# Tuning a nanobody against ribonuclease VapC

The target is ribonuclease VapC from Thermoprotei. Its binding site is mostly helical, with aromatic and aliphatic side chains alongside charged ones.

Target sequence: MTSYTEKVVIDTSYFVAYLNKRDRHHAEALKLSKVLENYHPYITDHILDELVTYFSYRVDRRHAASVAEAILKKIDEGGLDIVLADREILTQALTYLKKYDRDLSFTDCITLATMDQLATSHILTFDSDFDNVTLLKTRKRVVNIRWLY

Starting nanobody: QVQLVESGGGLVQAGGSLRLSCAASGRIYPPYYTGWFRQAQGKEREFVATILAVGGTKYYTNSVKGRFTISRDDATNTVYLQMNSLKPEDTAIYYCAAELFFFPKRYTSEKSVDYWGQGTQVTVSS

In silico complex, binder last:
Amino acid sequence: MTSYTEKVVIDTSYFVAYLNKRDRHHAEALKLSKVLENYHPYITDHILDELVTYFSYRVDRRHAASVAEAILKKIDEGGLDIVLADREILTQALTYLKKYDRDLSFTDCITLATMDQLATSHILTFDSDFDNVTLLKTRKRVVNIRWLY
Amino acid sequence: QVQLVESGGGLVQAGGSLRLSCAASGRIYPPYYTGWFRQAQGKEREFVATILAVGGTKYYTNSVKGRFTISRDDATNTVYLQMNSLKPEDTAIYYCAAELFFFPKRYTSEKSVDYWGQGTQVTVSS
Repeated sequence: MTSYTEKVVIDTSYFVAYLNKRDRHHAEALKLSKVLENYHPYITDHILDELVTYFSYRVDRRHAASVAEAILKKIDEGGLDIVLADREILTQALTYLKKYDRDLSFTDCITLATMDQLATSHILTFDSDFDNVTLLKTRKRVVNIRWLY
Repeated sequence: QVQLVESGGGLVQAGGSLRLSCAASGRIYPPYYTGWFRQAQGKEREFVATILAVGGTKYYTNSVKGRFTISRDDATNTVYLQMNSLKPEDTAIYYCAAELFFFPKRYTSEKSVDYWGQGTQVTVSS
């Protein structure tokens, strides 16, 4: 175990690619699962919500629940952490929503506010909407770990 | 929903061989880990072997090393357990097991399994 492990926030697009053999990023998502060994991974509750909604539409509700249960099991086992959006995170997310003239969803803004709270600039995503984003609290550019390997 | 279907169990004499198959079906994946557990009568279910989806790394419990070989056919989402030099103590119900996500930890625990098959009986006579 190293004395320091960088934090990374994982977004919905990674999980969708990982779980869908036909996703154009599936093979890359599988390779990146090994890269995650070098990080302390986080999700937000909003990302879990998005995943359940996504699979409920694309497959069915029982399958969506099974995916969520598997994620919760990994959280229980200490392999993944979840950050719940409190009022401070929600308020900071609204600041991102107002500030950036971009097509960032509110869930994306929650992700950025969570990165501020965690003091990390690292994200794992296949969504280009995070390209060239600067974090408001730390003033660091978002680093997508997808491109580091 | 993921379905795991085992086949290949049966009765065999000591020293013989069997090959178990586990076919995974479902709309989304392959699972990150697929493997085998077994439960002998009156005992707790125990880990036997697993294979990773990425890289194909294989892990075995000590009592089966050198005798059992796990393999995967990605085109058919099927995992095989080749069991050679079978002993009466290998008699058990063999369960296919799958774990959906990799995140940084070390385990072969049944608590981490997300999906189980119904099991197939293997009986090794003296």

Numbering runs sequentially along each chain, and residues belong to the binder unless marked as the target's. At the start, the CDR3 loop lays L100, F101 and F103 against a surface that includes target F15, Y18, L19, A70 and L80, while CDR1 reaches target F55, V59 and H63.

Every structure and binding effect described here is a computational prediction, not a measurement. Each trial modifies the best design so far, the incumbent, and is compared with it.

## Trial 1: F102->R + S112->Q

Q: What does F102->R + S112->Q do in CDR3?

A: Predicted affinity decreases, so the starting design stays. F102 rests against target S33, and S112 hydrogen-bonds to target E77. The variant has no reliably modelled placement, leaving it unclear which substitution does the harm.

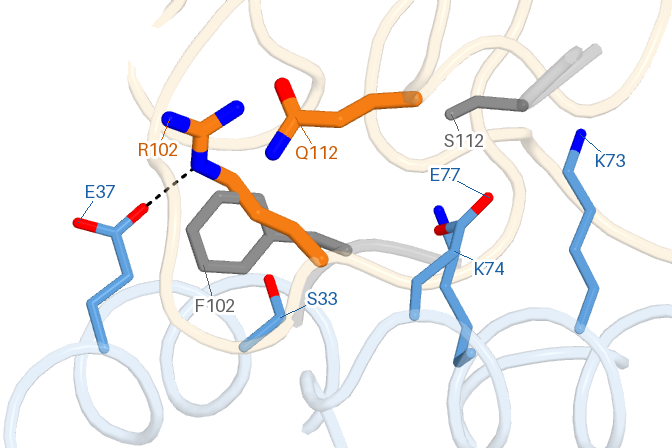
F102->R + S112->Q near target S33 and E77, with old side chains gray, new ones orange and target residues blue. Here and below, any dashes link polar atoms that lie close in one sampled model; the description keeps to bonds found in a majority of the models.

## Trial 2: F101->M + S112->Y

Q: How does another CDR3 pair, F101->M + S112->Y, fare?

A: It comes out behind in the prediction and is dropped. F101 nestles among target F15, Y18, L19 and I71, while S112 bonds to target E77. Flexible methionine may replace the ring poorly, or tyrosine may crowd its neighbours, but no dependable complex emerges to settle it.

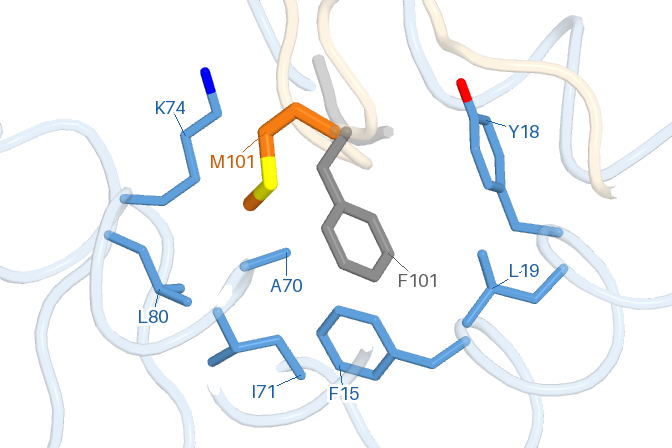
F101->M among target F15, Y18, L19 and I71.

## Trial 3: P30->S + P104->R

Q: What follows from replacing prolines in CDR1 and CDR3 with P30->S + P104->R?

A: Predicted affinity increases, making this the incumbent. Where P30 has no lasting contact, S30 hydrogen-bonds to target H26, and position 104 shifts from target G79 to target H40. Y29 also reaches target H63, and N77 bonds to target K21. Removing proline's backbone constraint may let either loop settle better.

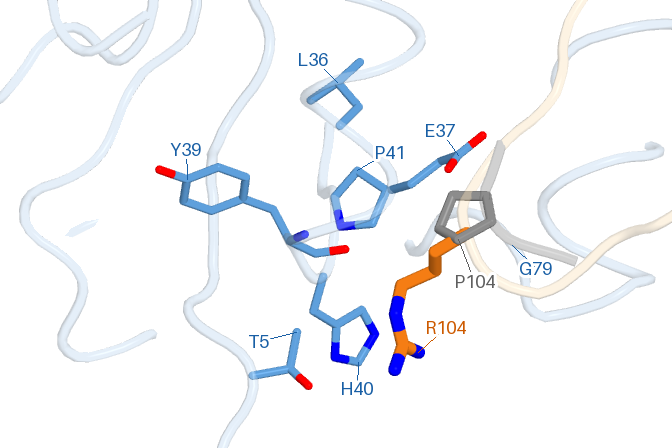
P104->R near target H40, P41 and G79.

## Trial 4: Y29->L

Q: What does Y29->L change in CDR1?

A: It is predicted to strengthen binding and is carried forward. Tyrosine touches target H63, whereas leucine also reaches the hydrophobic target residues L19 and F55. Elsewhere, F102 gains contact with target Y18 and S33. Shedding a bulky ring may matter as much as leucine's own packing.

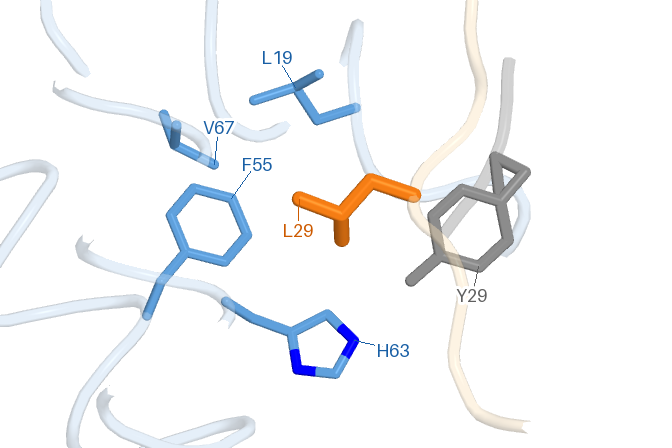
Y29->L beside target L19, F55 and H63.

## Trial 5: S30->T + F103->M

Q: How does S30->T + F103->M, spanning CDR1 and CDR3, compare?

A: Predicted affinity decreases sharply, and the incumbent stands. S30 shares a backbone hydrogen bond with target L19, and F103 sits among target I10, F15, P41 and L80. The variant cannot be placed with confidence. Threonine's branch could disturb the loop, or methionine could underfill the ring's space.

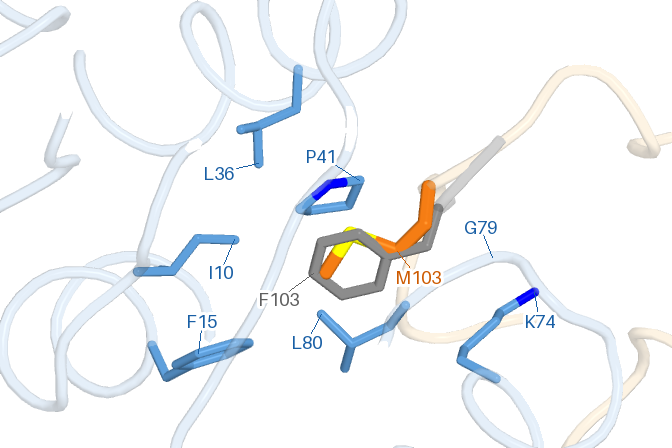
F103->M among target I10, F15, P41 and L80.

## Trial 6: R27->Y + F102->I

Q: What if CDR1 gains a ring and CDR3 gives one up, through R27->Y + F102->I?

A: The prediction is about level, and neither is kept. Y27 retains arginine's contact with target V59 and adds target F55 and H63. I102 only grazes target S33, where phenylalanine also reaches target Y18 and L36. A gain and a loss may cancel, or both may be minor.

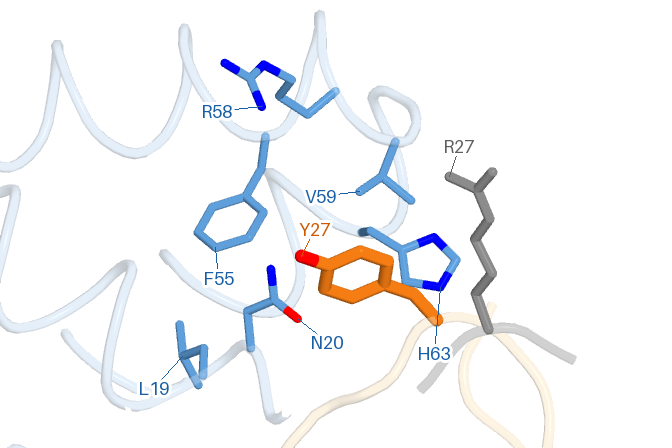
R27->Y near target F55, V59 and H63.

## Trial 7: S30->M + K105->N

Q: What is the effect of S30->M + K105->N, in CDR1 and CDR3?

A: The pair is predicted to weaken binding and is discarded. M30 keeps the backbone bond to target L19 but leans on target H26 instead of target K21. Neither residue at 105 makes steady contact. F102 trades target Y18, S33 and L36 for target E37, so the cost may be indirect.

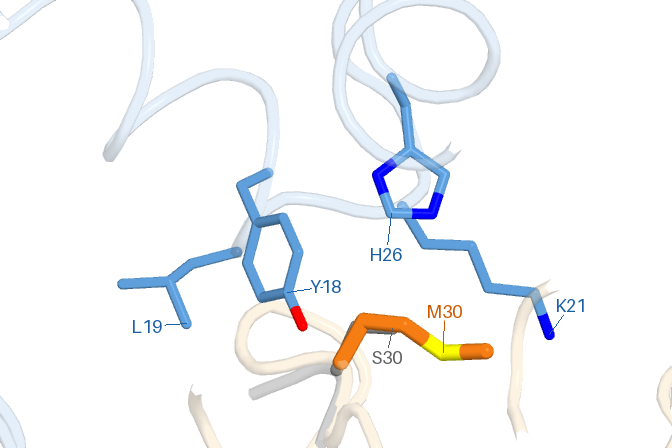
S30->M beside target L19, K21 and H26.

## Trial 8: G55->D + K105->P

Q: Where does G55->D + K105->P, in CDR2 and CDR3, leave the design?

A: It comes out ahead in the prediction and becomes the incumbent. Neither old residue engages the target steadily. D55 now forms a salt bridge with target K34, P105 brushes target K74, and F103 and R104 gain backbone hydrogen bonds to that same lysine. Charge pairing and a stiffer loop are both plausible contributors.

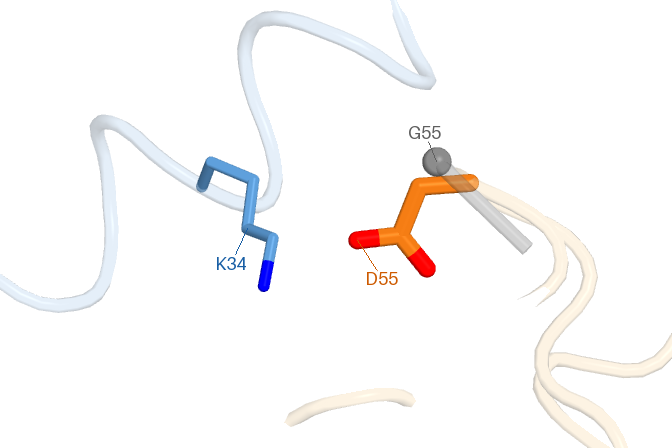
G55->D beside target K34.

## Trial 9: L29->I

Q: Does side-chain branching matter in the CDR1 substitution L29->I?

A: Predicted affinity holds about steady, so leucine stays. Isoleucine lies against target H63 instead of target L19 and F55. Y32 gains contact with target Y18 and S33, while R27 loses its backbone bond to target H63. The loop seems able to accommodate either shape.

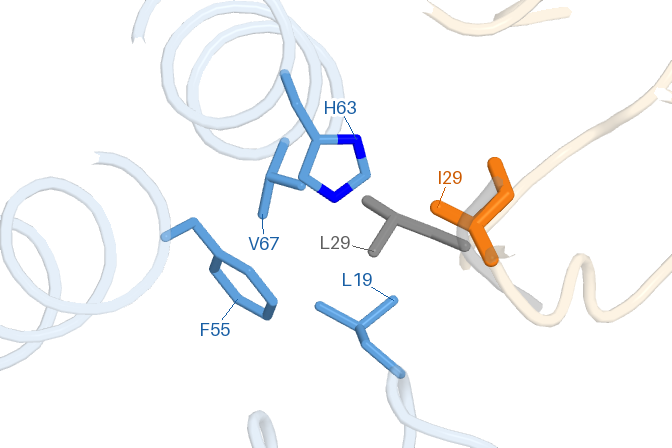
L29->I near target L19, F55 and H63.

## Trial 10: L29->E + Y115->R

Q: What happens when L29->E + Y115->R puts charges into CDR1 and CDR3?

A: Predicted binding is essentially unchanged, and the incumbent remains. E29 only skims target L19 and H63, giving up leucine's packing. R115 hydrogen-bonds to target S66, which tyrosine lies against. Unless the effects offset each other, a hydrophobic side chain appears optional at 29.

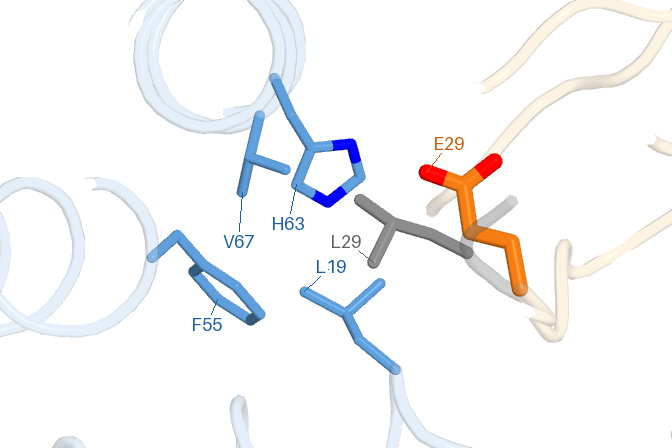
L29->E near target L19, F55 and H63.

## Trial 11: P105->Q

Q: How does CDR3 respond to P105->Q?

A: The designs roughly tie in the prediction, and proline is retained. Glutamine exchanges a glancing contact with target K74 for a hydrogen bond to target E37. This suggests that proline's rigidity is dispensable here, and that an added hydrogen bond need not pay, perhaps because water competes for it.

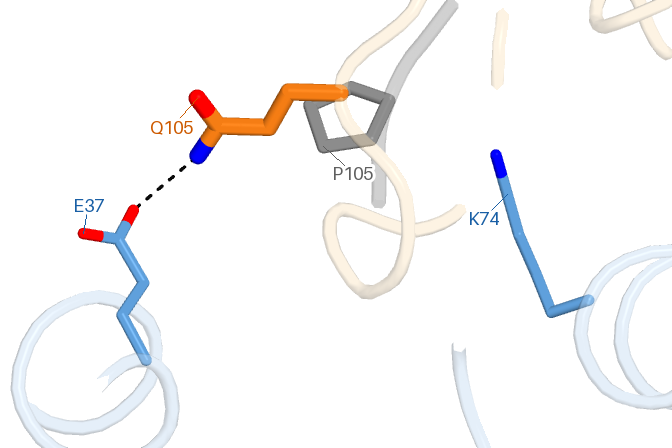
P105->Q with target E37 and K74.

## Trial 12: E99->Q + F101->V

Q: What comes of E99->Q + F101->V in CDR3?

A: The pair falls far behind in the prediction and is rejected. E99 forms a salt bridge with target K74, which neutral glutamine cannot do. Valine is probably too short to span target F15, Y18, L19 and I71 as F101 does. No trustworthy complex is modelled, and either loss could be responsible.

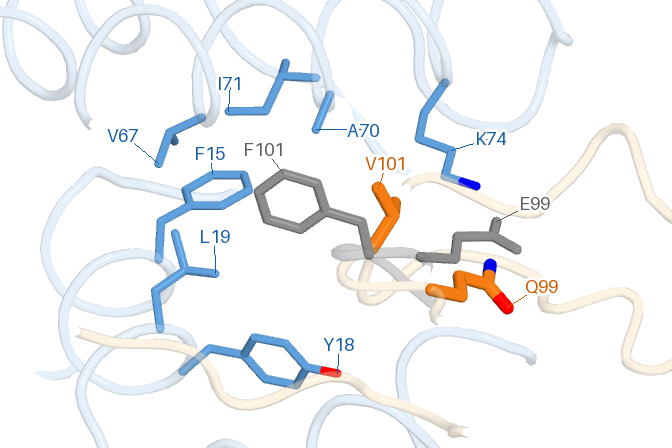
E99->Q + F101->V near target F15, Y18, I71 and K74.

## Trial 13: L100->F

Q: What does an aromatic side chain bring to CDR3 in L100->F?

A: It is predicted to weaken binding greatly, so leucine stays. L100 fits against target L19, V67 and A70 and makes a backbone hydrogen bond to target Y18. With phenylalanine, no convincing bound arrangement appears. Both are hydrophobic, so size or shape is the likely problem.

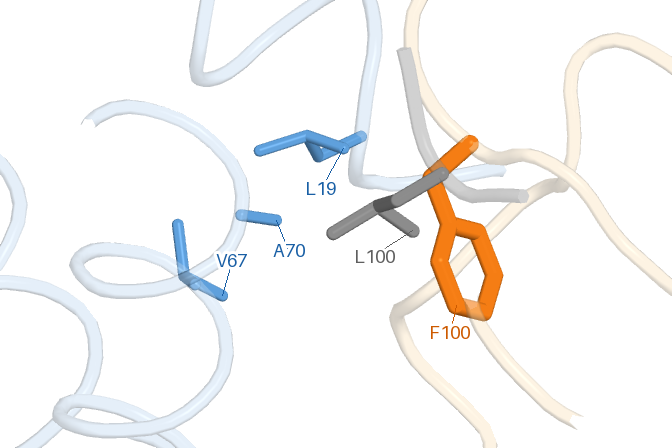
L100->F among target L19, V67 and A70.

## Trial 14: Y115->T

Q: How does Y115->T, at the end of CDR3, turn out?

A: Predicted affinity decreases steeply, and the substitution is dropped. Tyrosine lies against target S66, while threonine finds no steady partner. V2 and R27 also lose contacts with target H63. Since long arginine is tolerated in trial 10, reach may matter more here than aromaticity.

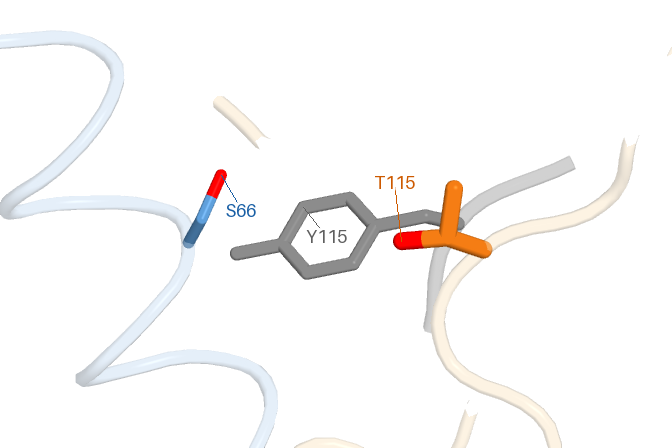
Y115->T beside target S66.

## Trial 15: D114->Y

Q: And what of the neighbouring CDR3 substitution, D114->Y?

A: It comes out far behind in the prediction, leaving the incumbent in place. D114 touches target A70 and forms a salt bridge with target K73. Tyrosine removes the charge and adds bulk, either of which might explain why the variant has no reliable placement.

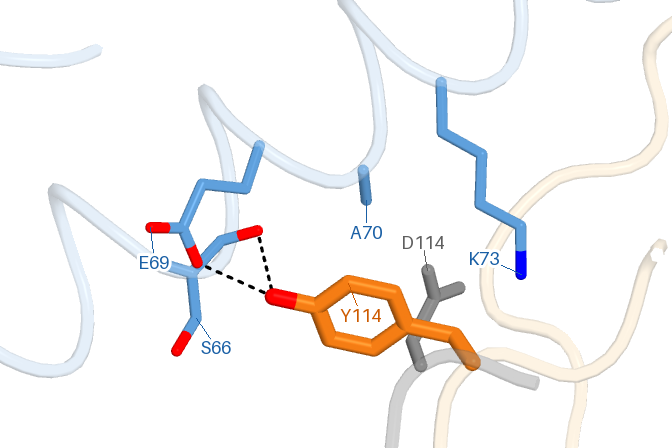
D114->Y near target A70 and K73.

## Trial 16: A53->E

Q: What does A53->E do in CDR2?

A: Predicted affinity increases, and glutamate joins the incumbent. Alanine has no consistent contact, but E53 forms a salt bridge with target K21 and rests on target L30. Its length and negative charge appear to suit a lysine beside a hydrophobic patch.

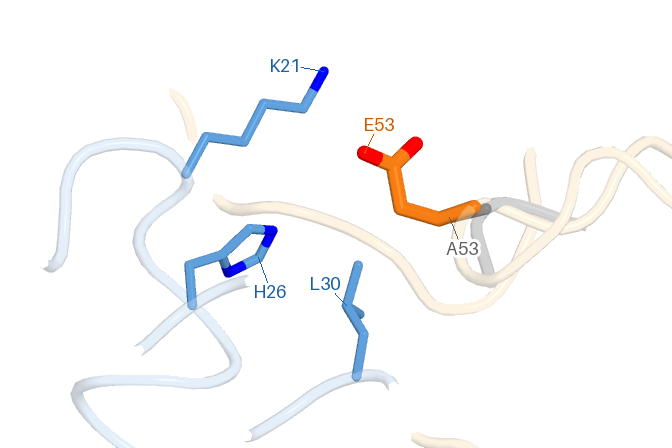
A53->E near target K21, H26 and L30.

## Trial 17: I28->F + F103->L

Q: How does I28->F + F103->L, in CDR1 and CDR3, perform?

A: It is predicted to weaken binding and is set aside. Where isoleucine makes only light contact, F28 meets target N20, F55, R58 and V59. However, L29 loses packing and S30 loses its backbone bond to target L19. L103 also lacks phenylalanine's contacts with target I10, F15 and G79. Losses in either loop may outweigh the new packing.

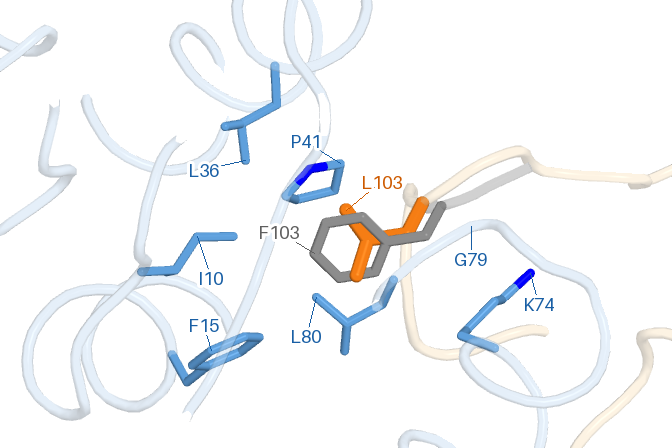
F103->L among target I10, F15, P41 and L80.

## Trial 18: R106->G

Q: What happens when R106->G removes a CDR3 side chain?

A: The variant comes out ahead in the prediction and becomes the incumbent. Neither residue steadily touches the target, and elsewhere Q1 merely loses its packing against target R62. The contacts do not explain this result.

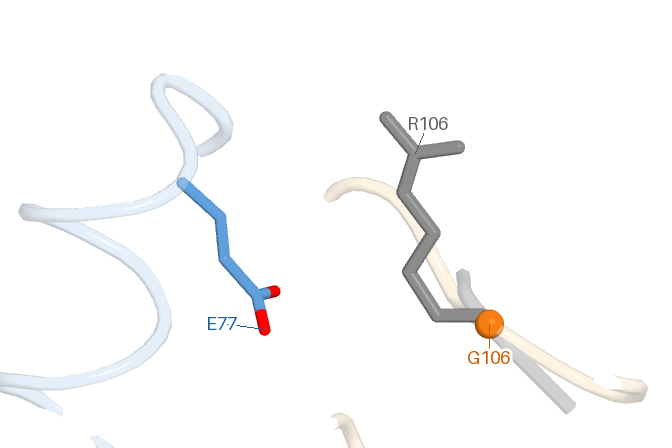
R106->G with target E77.

## The final design

The overall best carries Y29->L + P30->S + A53->E + G55->D + P104->R + K105->P + R106->G. It comes out far ahead of the start in the prediction, with a confidently modelled interface.

Final sequence: QVQLVESGGGLVQAGGSLRLSCAASGRILSPYYTGWFRQAQGKEREFVATILEVDGTKYYTNSVKGRFTISRDDATNTVYLQMNSLKPEDTAIYYCAAELFFFRPGYTSEKSVDYWGQGTQVTVSS

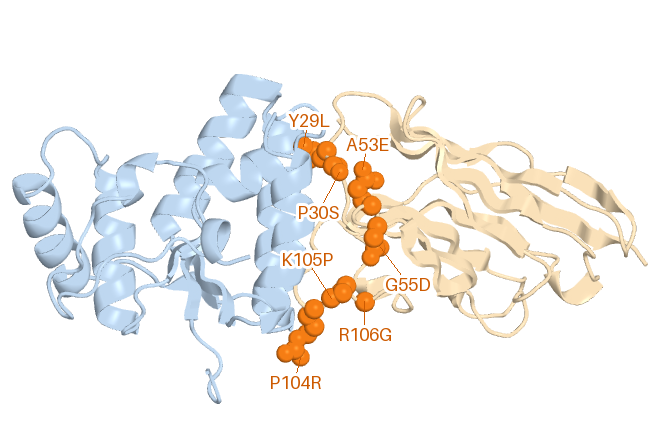
The final complex, with the target pale blue, the binder pale orange and side chains that differ from the start as orange spheres.

## What this target wants from a binder

The predictions favor a closely fitted hydrophobic core in CDR3: leucine at 100 against target L19, V67 and A70, phenylalanine at 101 against target F15, Y18 and I71, and phenylalanine at 103 against target I10, P41 and L80. The case for those rings rests on paired substitutions.

Around this core, they favor acids facing lysines: E53 with target K21, D55 with target K34, E99 with target K74 and D114 with target K73. Position 115 seems to need enough length to reach target S66. In CDR1, serine is the favored residue tried at 30, while 29 prefers leucine to tyrosine but tolerates alternatives. Glycine is favored over arginine at 106, for no evident structural reason.

The changes to avoid, by these predictions, are an aromatic ring at 100 or 114, a short side chain at 115 and, less certainly, replacing the rings at 101 and 103.